A tryptophan sat on a loop at this site, which also took in a short helical stretch and several strands bearing both charged and hydrophobic side chains. The target was ribosomal protein S18-alanine N-acetyltransferase from Marinomonas, and the binder was a 94-residue minibinder.

The target sequence: MKVRAACFEDVGAITQLDKEANTHPWGEKLIKEALVSRHNWVIEGSENGQLLAWLTASRILDESELELIVVAPSARRQGYAHKLMLHWLSEMMTASVSHFILEVRESNQAAISLYLQMGFVQVGLRKHYYSSPAEHALLMSRLPEDHIDV

The starting design: MNAYEALKKALATGEPVEAEVLQKDNPQKVRILLIPEKEGVLAFFIKPRASGGEHVLPVRFPRARIEDGKGIIENKRKRNEIDRSGVLTQFILQ

In silico complex, binder last:
């Protein structure tokens, strides 16, 4: 399974993946916007046209924000999220990015555990940031020069 | 107005200027508000999030100038060069 940059022709497959994997799907319009204005990577499955995972991230100067990462339900627990995040960190570090941020539902223990394993730490809390259901967001950051193991 | 013209105008007038900035190898268009200060600028980089709202990154650059057809905004760790087409390239200083 290899990571590759997404292209605009992936919009249909990413939309379907997001619909299956995301409790709050972005929809095709937002996915098209992300493909033209963000950094996007996917993991292809063994079958033609199959996508197992998608990561989209934005960048300002030396800071990059993970905006969404999804893994197909059938492909979970196989390290694909970790693989995508490693690629994101590596590509952005090549572009001199040194500060990585994300926000995550407080209840999402699996994602939080992964982010901690990758060197992210909680740096804040946004009260009632999420809806459906209402929930706090943890703000997490990977600090420059701190415990880089990736 | 691109970021080069905005920096030139901000430094010449002493007034805040808003523009769009392009970043090398970054497809996202980002808004910037440049607020002139003594010898530098306070910059607010503003990007929309796909999920809604905006992310604002404030950065103080104590030194800002136009030099050899390039806009330069820098602090002790980082130098940003803005070419005449408004493309910003960041260099890490030691």
């Amino acid at each position: 399974m290899k990571v590759r940059a997404a292209c605009f022709e992936d919009v249909g497959a990413i939309t379907q993946l997001d619909k299956e994997a995301n409790t709050h799907p972005w929809g095709e319009k937002l996915i098209k916007e992300a493909l033209v204005s963000r950094h996007n990577w996917v993991i292809e499955g063994s079958e033609n046209g199959q996508l197992l995972a998608w990561l989209t991230a934005s960048r300002i100067l030396d800071e990059s924000e993970l905006e969404l990462i999804v893994v197909a339900p059938s492909a979970r627990r196989q390290g694909y999220a970790h693989k995508l995040m490693l690629h994101w960190l590596s590509e952005m570090m090549t572009a001199s990015v040194s500060h990585f941020i994300l926000e995550v539902r407080e209840s999402n223990q699996a994602a939080i555990s992964l982010y901690l394993q990758m060197g992210f730490v909680q740096v804040g809390l946004r009260k009632h940031y999420y809806s459906s259901p209402a929930e706090h967001a943890l703000l997490m950051s990977r600090l420059p020069e701190d415990h880089i193991d990736v | 107005m691109n970021a080069y013209e905005a920096l030139k105008k901000a430094l010449a007038t002493g007034e805040p200027v808003e523009a769009e900035v392009l970043q090398k190898d970054n497809p996202q268009k980002v808004r910037i508000l440049l607020i002139p200060e003594k010898e530098g600028v306070l910059a607010f980089f503003i990007k929309p999030r796909a999920s809604g709202g905006e992310h604002v990154l404030p950065v103080r650059f104590p030194r800002a100038r136009i030099e050899d057809g390039k806009g330069i905004i820098e602090n002790k760790r980082k130098r940003n060069e803005i070419d005449r087409s408004g493309v910003l390239t960041q260099f890490i200083l030691q």

Every structure and every change in binding came from computation, and none was measured. Each candidate was made from the best design so far and compared with it.

## Position 47

The K47E candidate was predicted to be detrimental to binding. The binder's Lys47 had hydrogen-bonded to the target's Ser58, rested against Ser58 and Ile60, and formed a salt bridge with Glu65. With glutamate, no reliable pose emerged, plausibly because acid now faced acid. Lysine stayed.

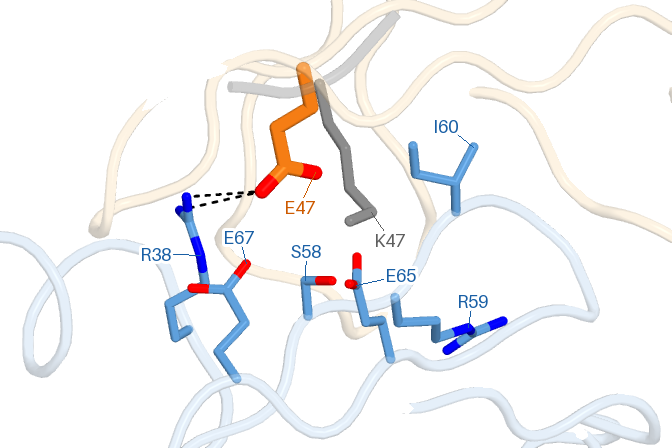
K47E near the target's Ser58, Ile60 and Glu65, with the old side chain gray, the new one orange and target residues blue. The close-ups each come from a single predicted structure, whose polar contacts are dashed; the description keeps to bonds found in a majority of the models.

## Position 28

Q28S did not appreciably move predicted binding and was not kept. Glutamine had only grazed the target's Ser37 through Arg59 surface at positions 37, 38, 58 and 59, and serine did much the same, apart from missing Arg38. Little seemed to depend on this loop side chain.

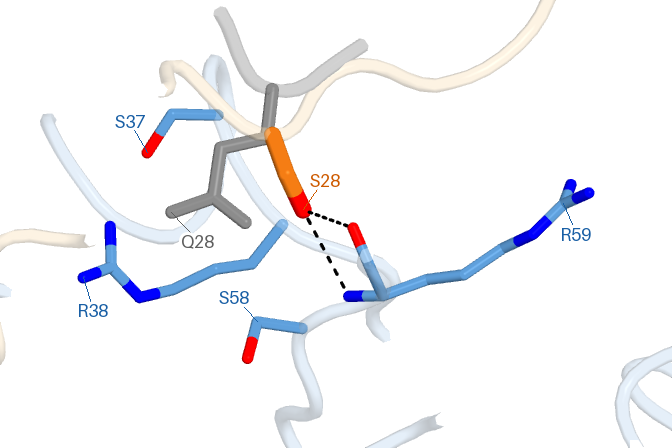
Q28S beside the target's Ser37, Arg38, Ser58 and Arg59.

## Positions 24, 45 and 88

K24Y, F45T and L88P together were likely, by prediction, to be very damaging, and were dropped. The binder's Lys24 had merely brushed the target's Arg59, but Phe45 had covered the target's Ile60 and Leu61, and Leu88 had also met Leu61. No dependable complex remained. Lost hydrophobic cover or a proline disrupting a strand could each have been responsible.

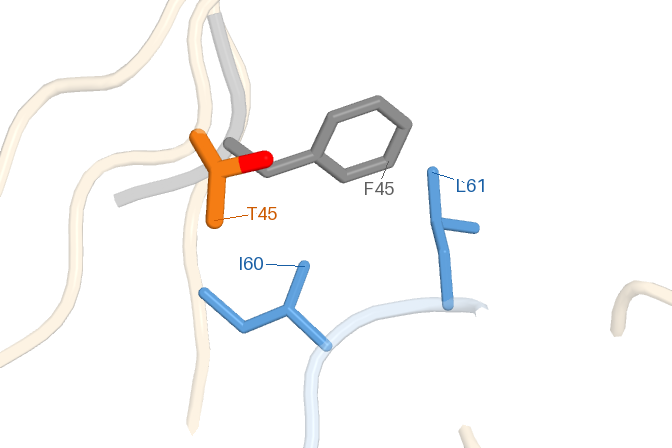
F45T, laid onto the earlier pose, by the target's Ile60 and Leu61.

## Positions 57, 78 and 92

With L57V, K78N and I92Q, the target was expected to be held about equally tightly. Valine retained the target's Ile60 but lost Glu63, asparagine swapped a salt bridge with Asp62 for a hydrogen bond, and glutamine scarcely reached Ser96. New packing elsewhere may have compensated. The set was not adopted.

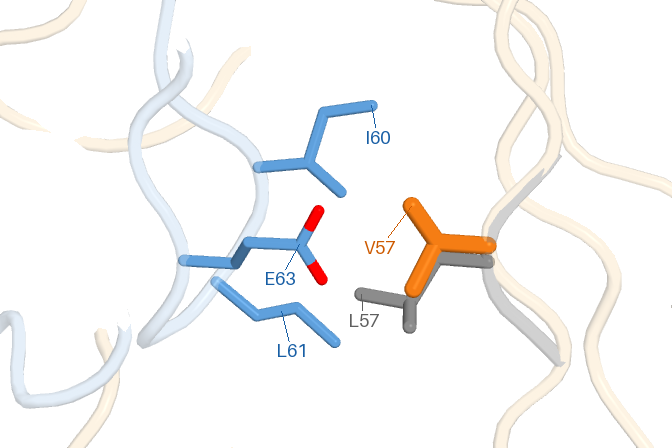
L57V near the target's Ile60, Leu61 and Glu63.

## Position 78

For K78Y, the computed affinity held steady, and lysine remained. Tyrosine still lay against the target's Asp62, with a hydrogen bond replacing the salt bridge. As with asparagine, a neutral polar partner appeared sufficient.

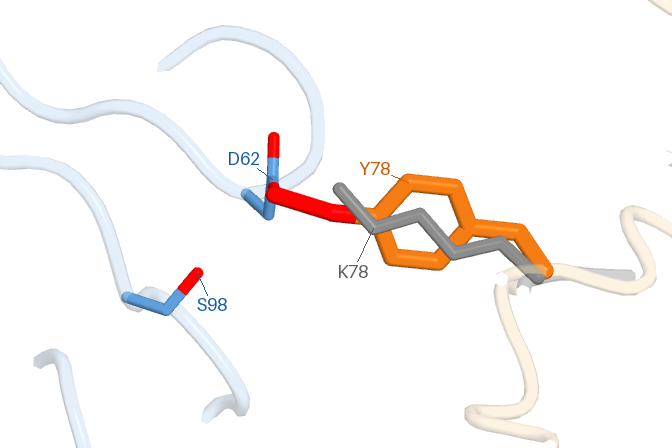
K78Y by the target's Asp62 and Ser98.

## Position 47 again

The K47W candidate was judged strongly detrimental in the modelling and was discarded. No trustworthy pose was found. A rigid, uncharged indole could not reproduce lysine's salt bridge to the target's Glu65, and may have been too wide for the space beside Ser58 and Ile60.

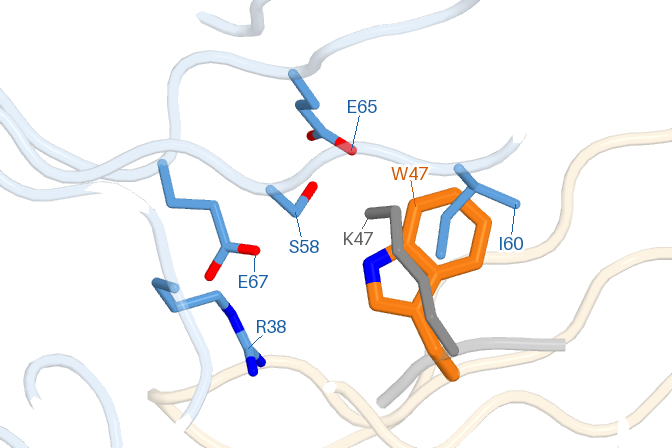
K47W near the target's Ser58, Ile60 and Glu65.

## Positions 49 and 57

R49Q with L57V sharply impaired predicted binding, leaving no credible pose, and the pair was dropped. The binder's Arg49 had formed salt bridges with the target's Glu65 and Glu103, while Leu57 had met Ile60 and Glu63. Since L57V had been tolerated in other company, the lost charge was the likelier cause, though this candidate did not isolate it.

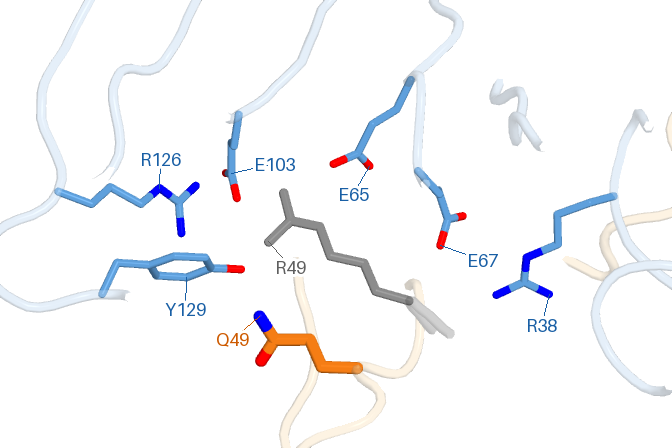
R49Q, laid onto the earlier pose, near the target's Glu65, Glu103 and Arg126.

## Position 45

F45V was likely to be severely detrimental, according to the prediction, and was set aside. The model could no longer place the binder with confidence. Valine is hydrophobic but short, and presumably could not cover the target's Ile60 and Leu61 as the ring had.

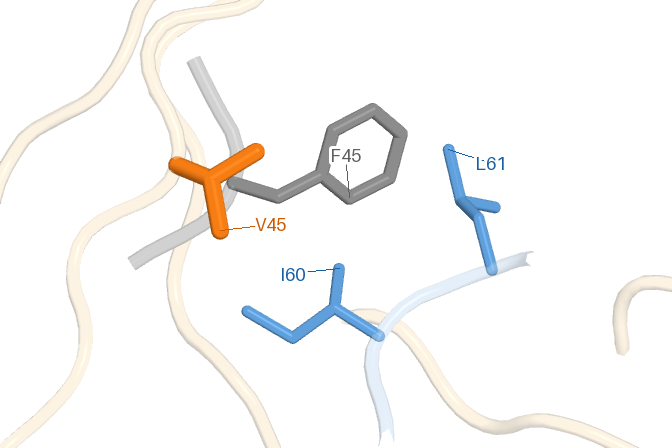
F45V, laid onto the earlier pose, by the target's Ile60 and Leu61.

## Position 50

With A50L, the target was expected to be held more tightly. Alanine had touched the target's Trp26 and made a backbone hydrogen bond to Glu67. Leucine preserved both and also reached Glu33, Ala34 and Arg38, apparently filling space between the tryptophan and the helix. This became the best design so far.

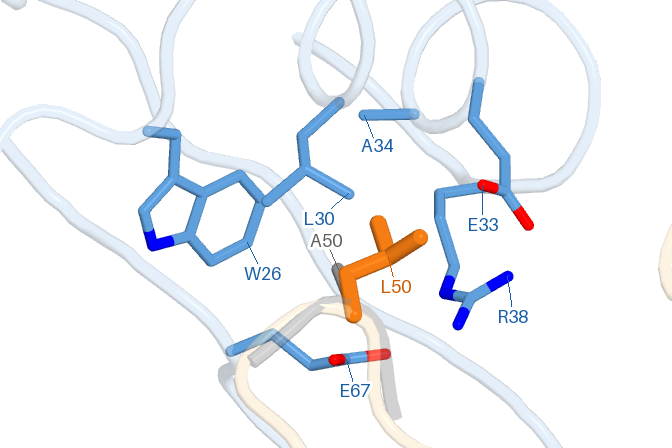
A50L among the target's Trp26, Glu33, Ala34, Arg38 and Glu67.

## Positions 23 and 55

For Q23E with H55R, the predicted affinity improved, and both were carried forward. The binder's Glu23 kept glutamine's hydrogen bond to the backbone of the target's Leu61 and added packing there. Arg55 exchanged histidine's contacts with the target's Glu63 and Ile101 for a salt bridge to Glu65. Positive charge suited that acidic strand, but neither mutation could be credited alone.

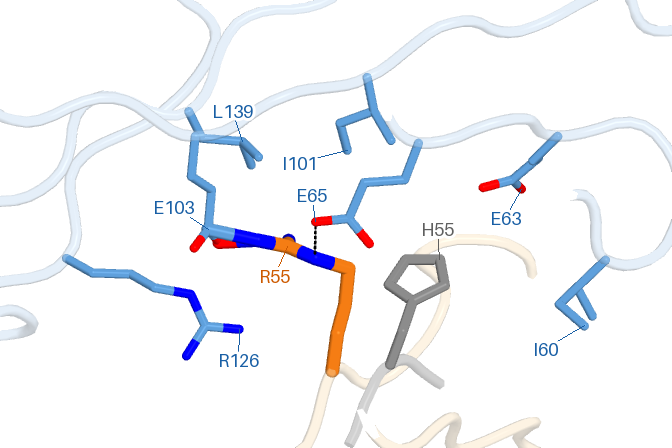
H55R near the target's Glu63, Glu65 and Ile101.

## Positions 23, 28 and 61

The candidate combining E23W, Q28E and F61V was computed to be highly detrimental and was rejected. The binder's Glu23 had engaged the target's Leu61, its Gln28 had by now settled against Arg38 and Ile60, and its own Phe61 had hardly touched the target. No convincing pose survived, and the blame could not be divided.

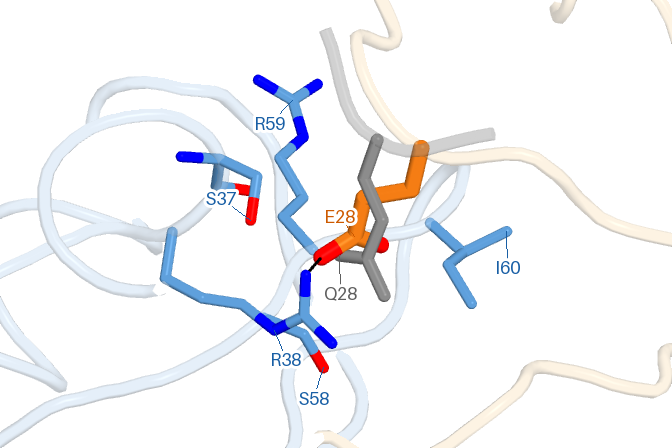
Q28E near the target's Arg38 and Ile60.

## Position 90

Q90F improved predicted binding and was kept. Glutamine had leaned on the target's Leu61, and phenylalanine extended that contact to Asp62. A broad nonpolar ring probably sheltered the leucine better. The gain came even though the binder's Arg55 lost its salt bridge to the target's Glu65.

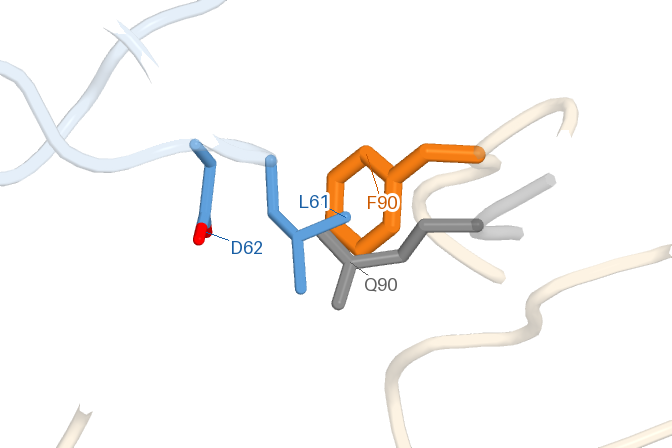
Q90F by the target's Leu61 and Asp62.

## Position 45 again

F45L was likely, in the modelling, to be detrimental, so phenylalanine stayed. The ring had rested on the target's Leu61, whereas leucine met Ile60 instead, and the binder's Leu57 lost its own contact with Ile60. Threonine, valine and leucine were all smaller than phenylalanine, which suggested that size mattered here.

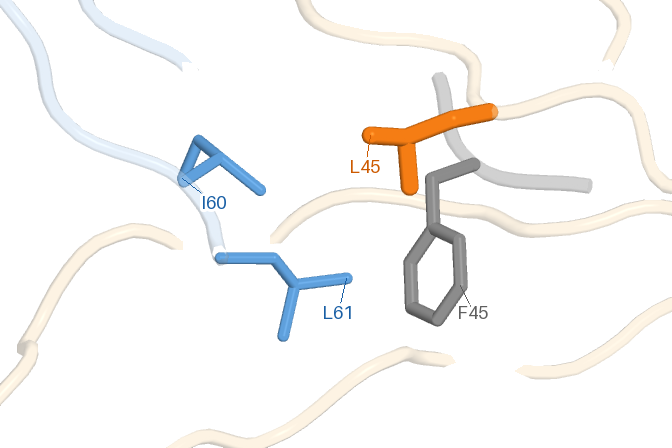
F45L by the target's Ile60 and Leu61.

## Position 49

With R49E, the target was expected to be held far more weakly. Arginine's salt bridges to the target's Glu65 and Glu103 gave way to a carboxylate close to both. Repulsion was the natural reading, consistent with the earlier suspicion that this position needed positive charge. Arginine was retained.

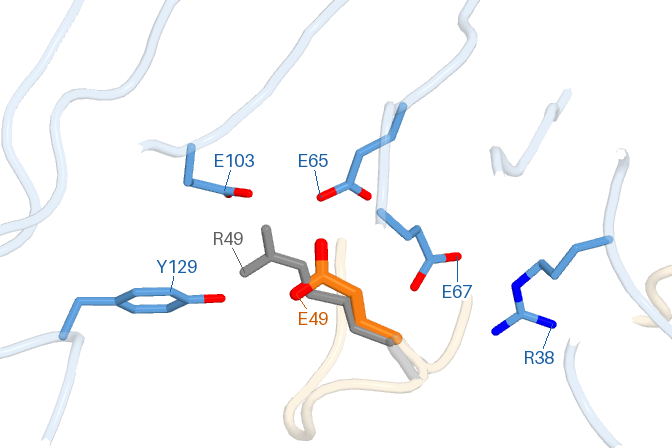
R49E near the target's Glu65 and Glu103.

## Position 61

For F61L, the predicted affinity declined, and the mutation was dropped. Neither side chain touched the target consistently, so direct contacts did not explain this. The binder's Lys47 and Leu57 both lost the target's Ile60, hinting that the ring supported the binding face from within.

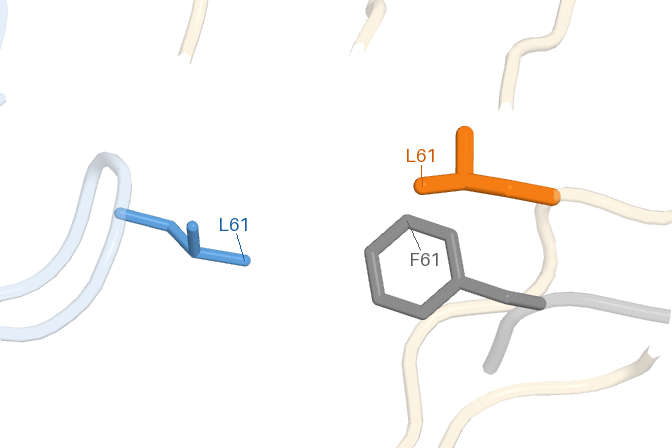
The binder's F61L, with the target's Leu61.

## Position 27

The P27I candidate was predicted to be detrimental and was not kept. Isoleucine preserved proline's contact with the target's Ser37 and added Arg38, while the binder's Asn26 gained contacts too. These changes did not account for the decline; perhaps proline had usefully stiffened the loop.

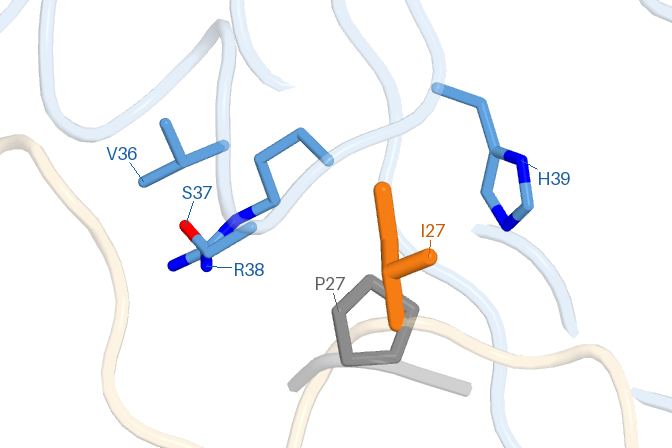
P27I near the target's Ser37, Arg38 and His39.

## Positions 47, 48 and 80

K47R, P48K and N80L together improved computed binding and were adopted. The binder's Arg47 kept lysine's contacts with the target's Ser58, Ile60 and Glu65, and added a salt bridge to Glu63. Lys48 preserved proline's backbone hydrogen bond to the target's Arg38, and Leu80 settled onto Leu61, which asparagine had only skimmed. The binder's Arg55 traded the target's Glu63 for Glu65 and Glu103. The credit belonged to the set.

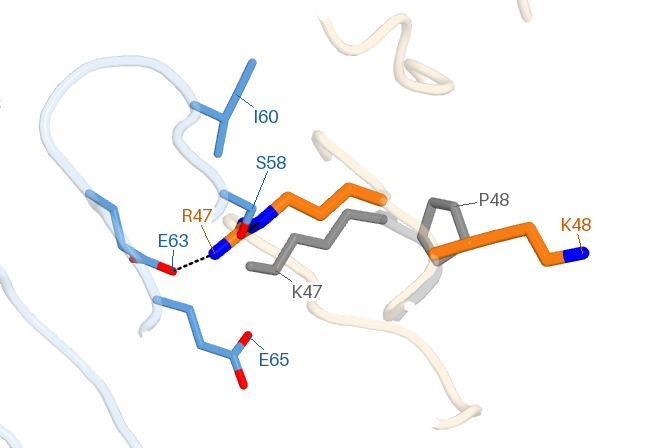
K47R and P48K near the target's Ser58, Ile60, Glu63 and Glu65.

## The resulting design

That last candidate was the best overall. It carried Q23E, K47R, P48K, A50L, H55R, N80L and Q90F, had a confidently modelled interface, and was predicted to bind far better than the start.

Its sequence: MNAYEALKKALATGEPVEAEVLEKDNPQKVRILLIPEKEGVLAFFIRKRLSGGERVLPVRFPRARIEDGKGIIENKRKRLEIDRSGVLTFFILQ

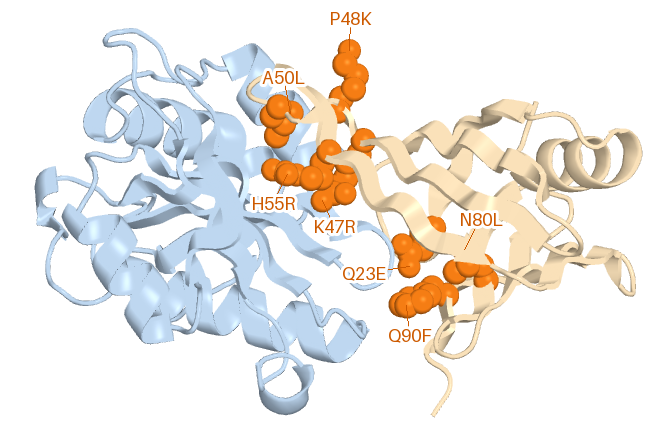
The final complex, with the target pale blue, the binder pale orange and side chains that differ from the start as orange spheres.

## What the target wanted

The predictions favored long, positively charged side chains facing the target's Glu63, Glu65 and Glu103, supplied by arginines at binder positions 47, 49 and 55. They favored substantial hydrophobic cover over the target's Ile60 and Leu61, from the binder's Phe45 and Phe90 along with Leu57 and Leu80. At binder position 50, they preferred leucine to alanine against the target's Trp26 and the nearby helix.

Hydrogen bonds involving the backbone completed the modelled interface, linking binder positions 23, 26, 48 and 50 to the target's Leu61, Arg59, Arg38 and Glu67, respectively. Binder position 78 accepted charged or neutral polar partners for the target's Asp62.

The predictions disfavored acids at binder positions 47 and 49, tryptophan at 47, and smaller side chains at 45. They also favored leaving the binder's Pro27 and Phe61 in place, although direct contacts did not explain the value of either.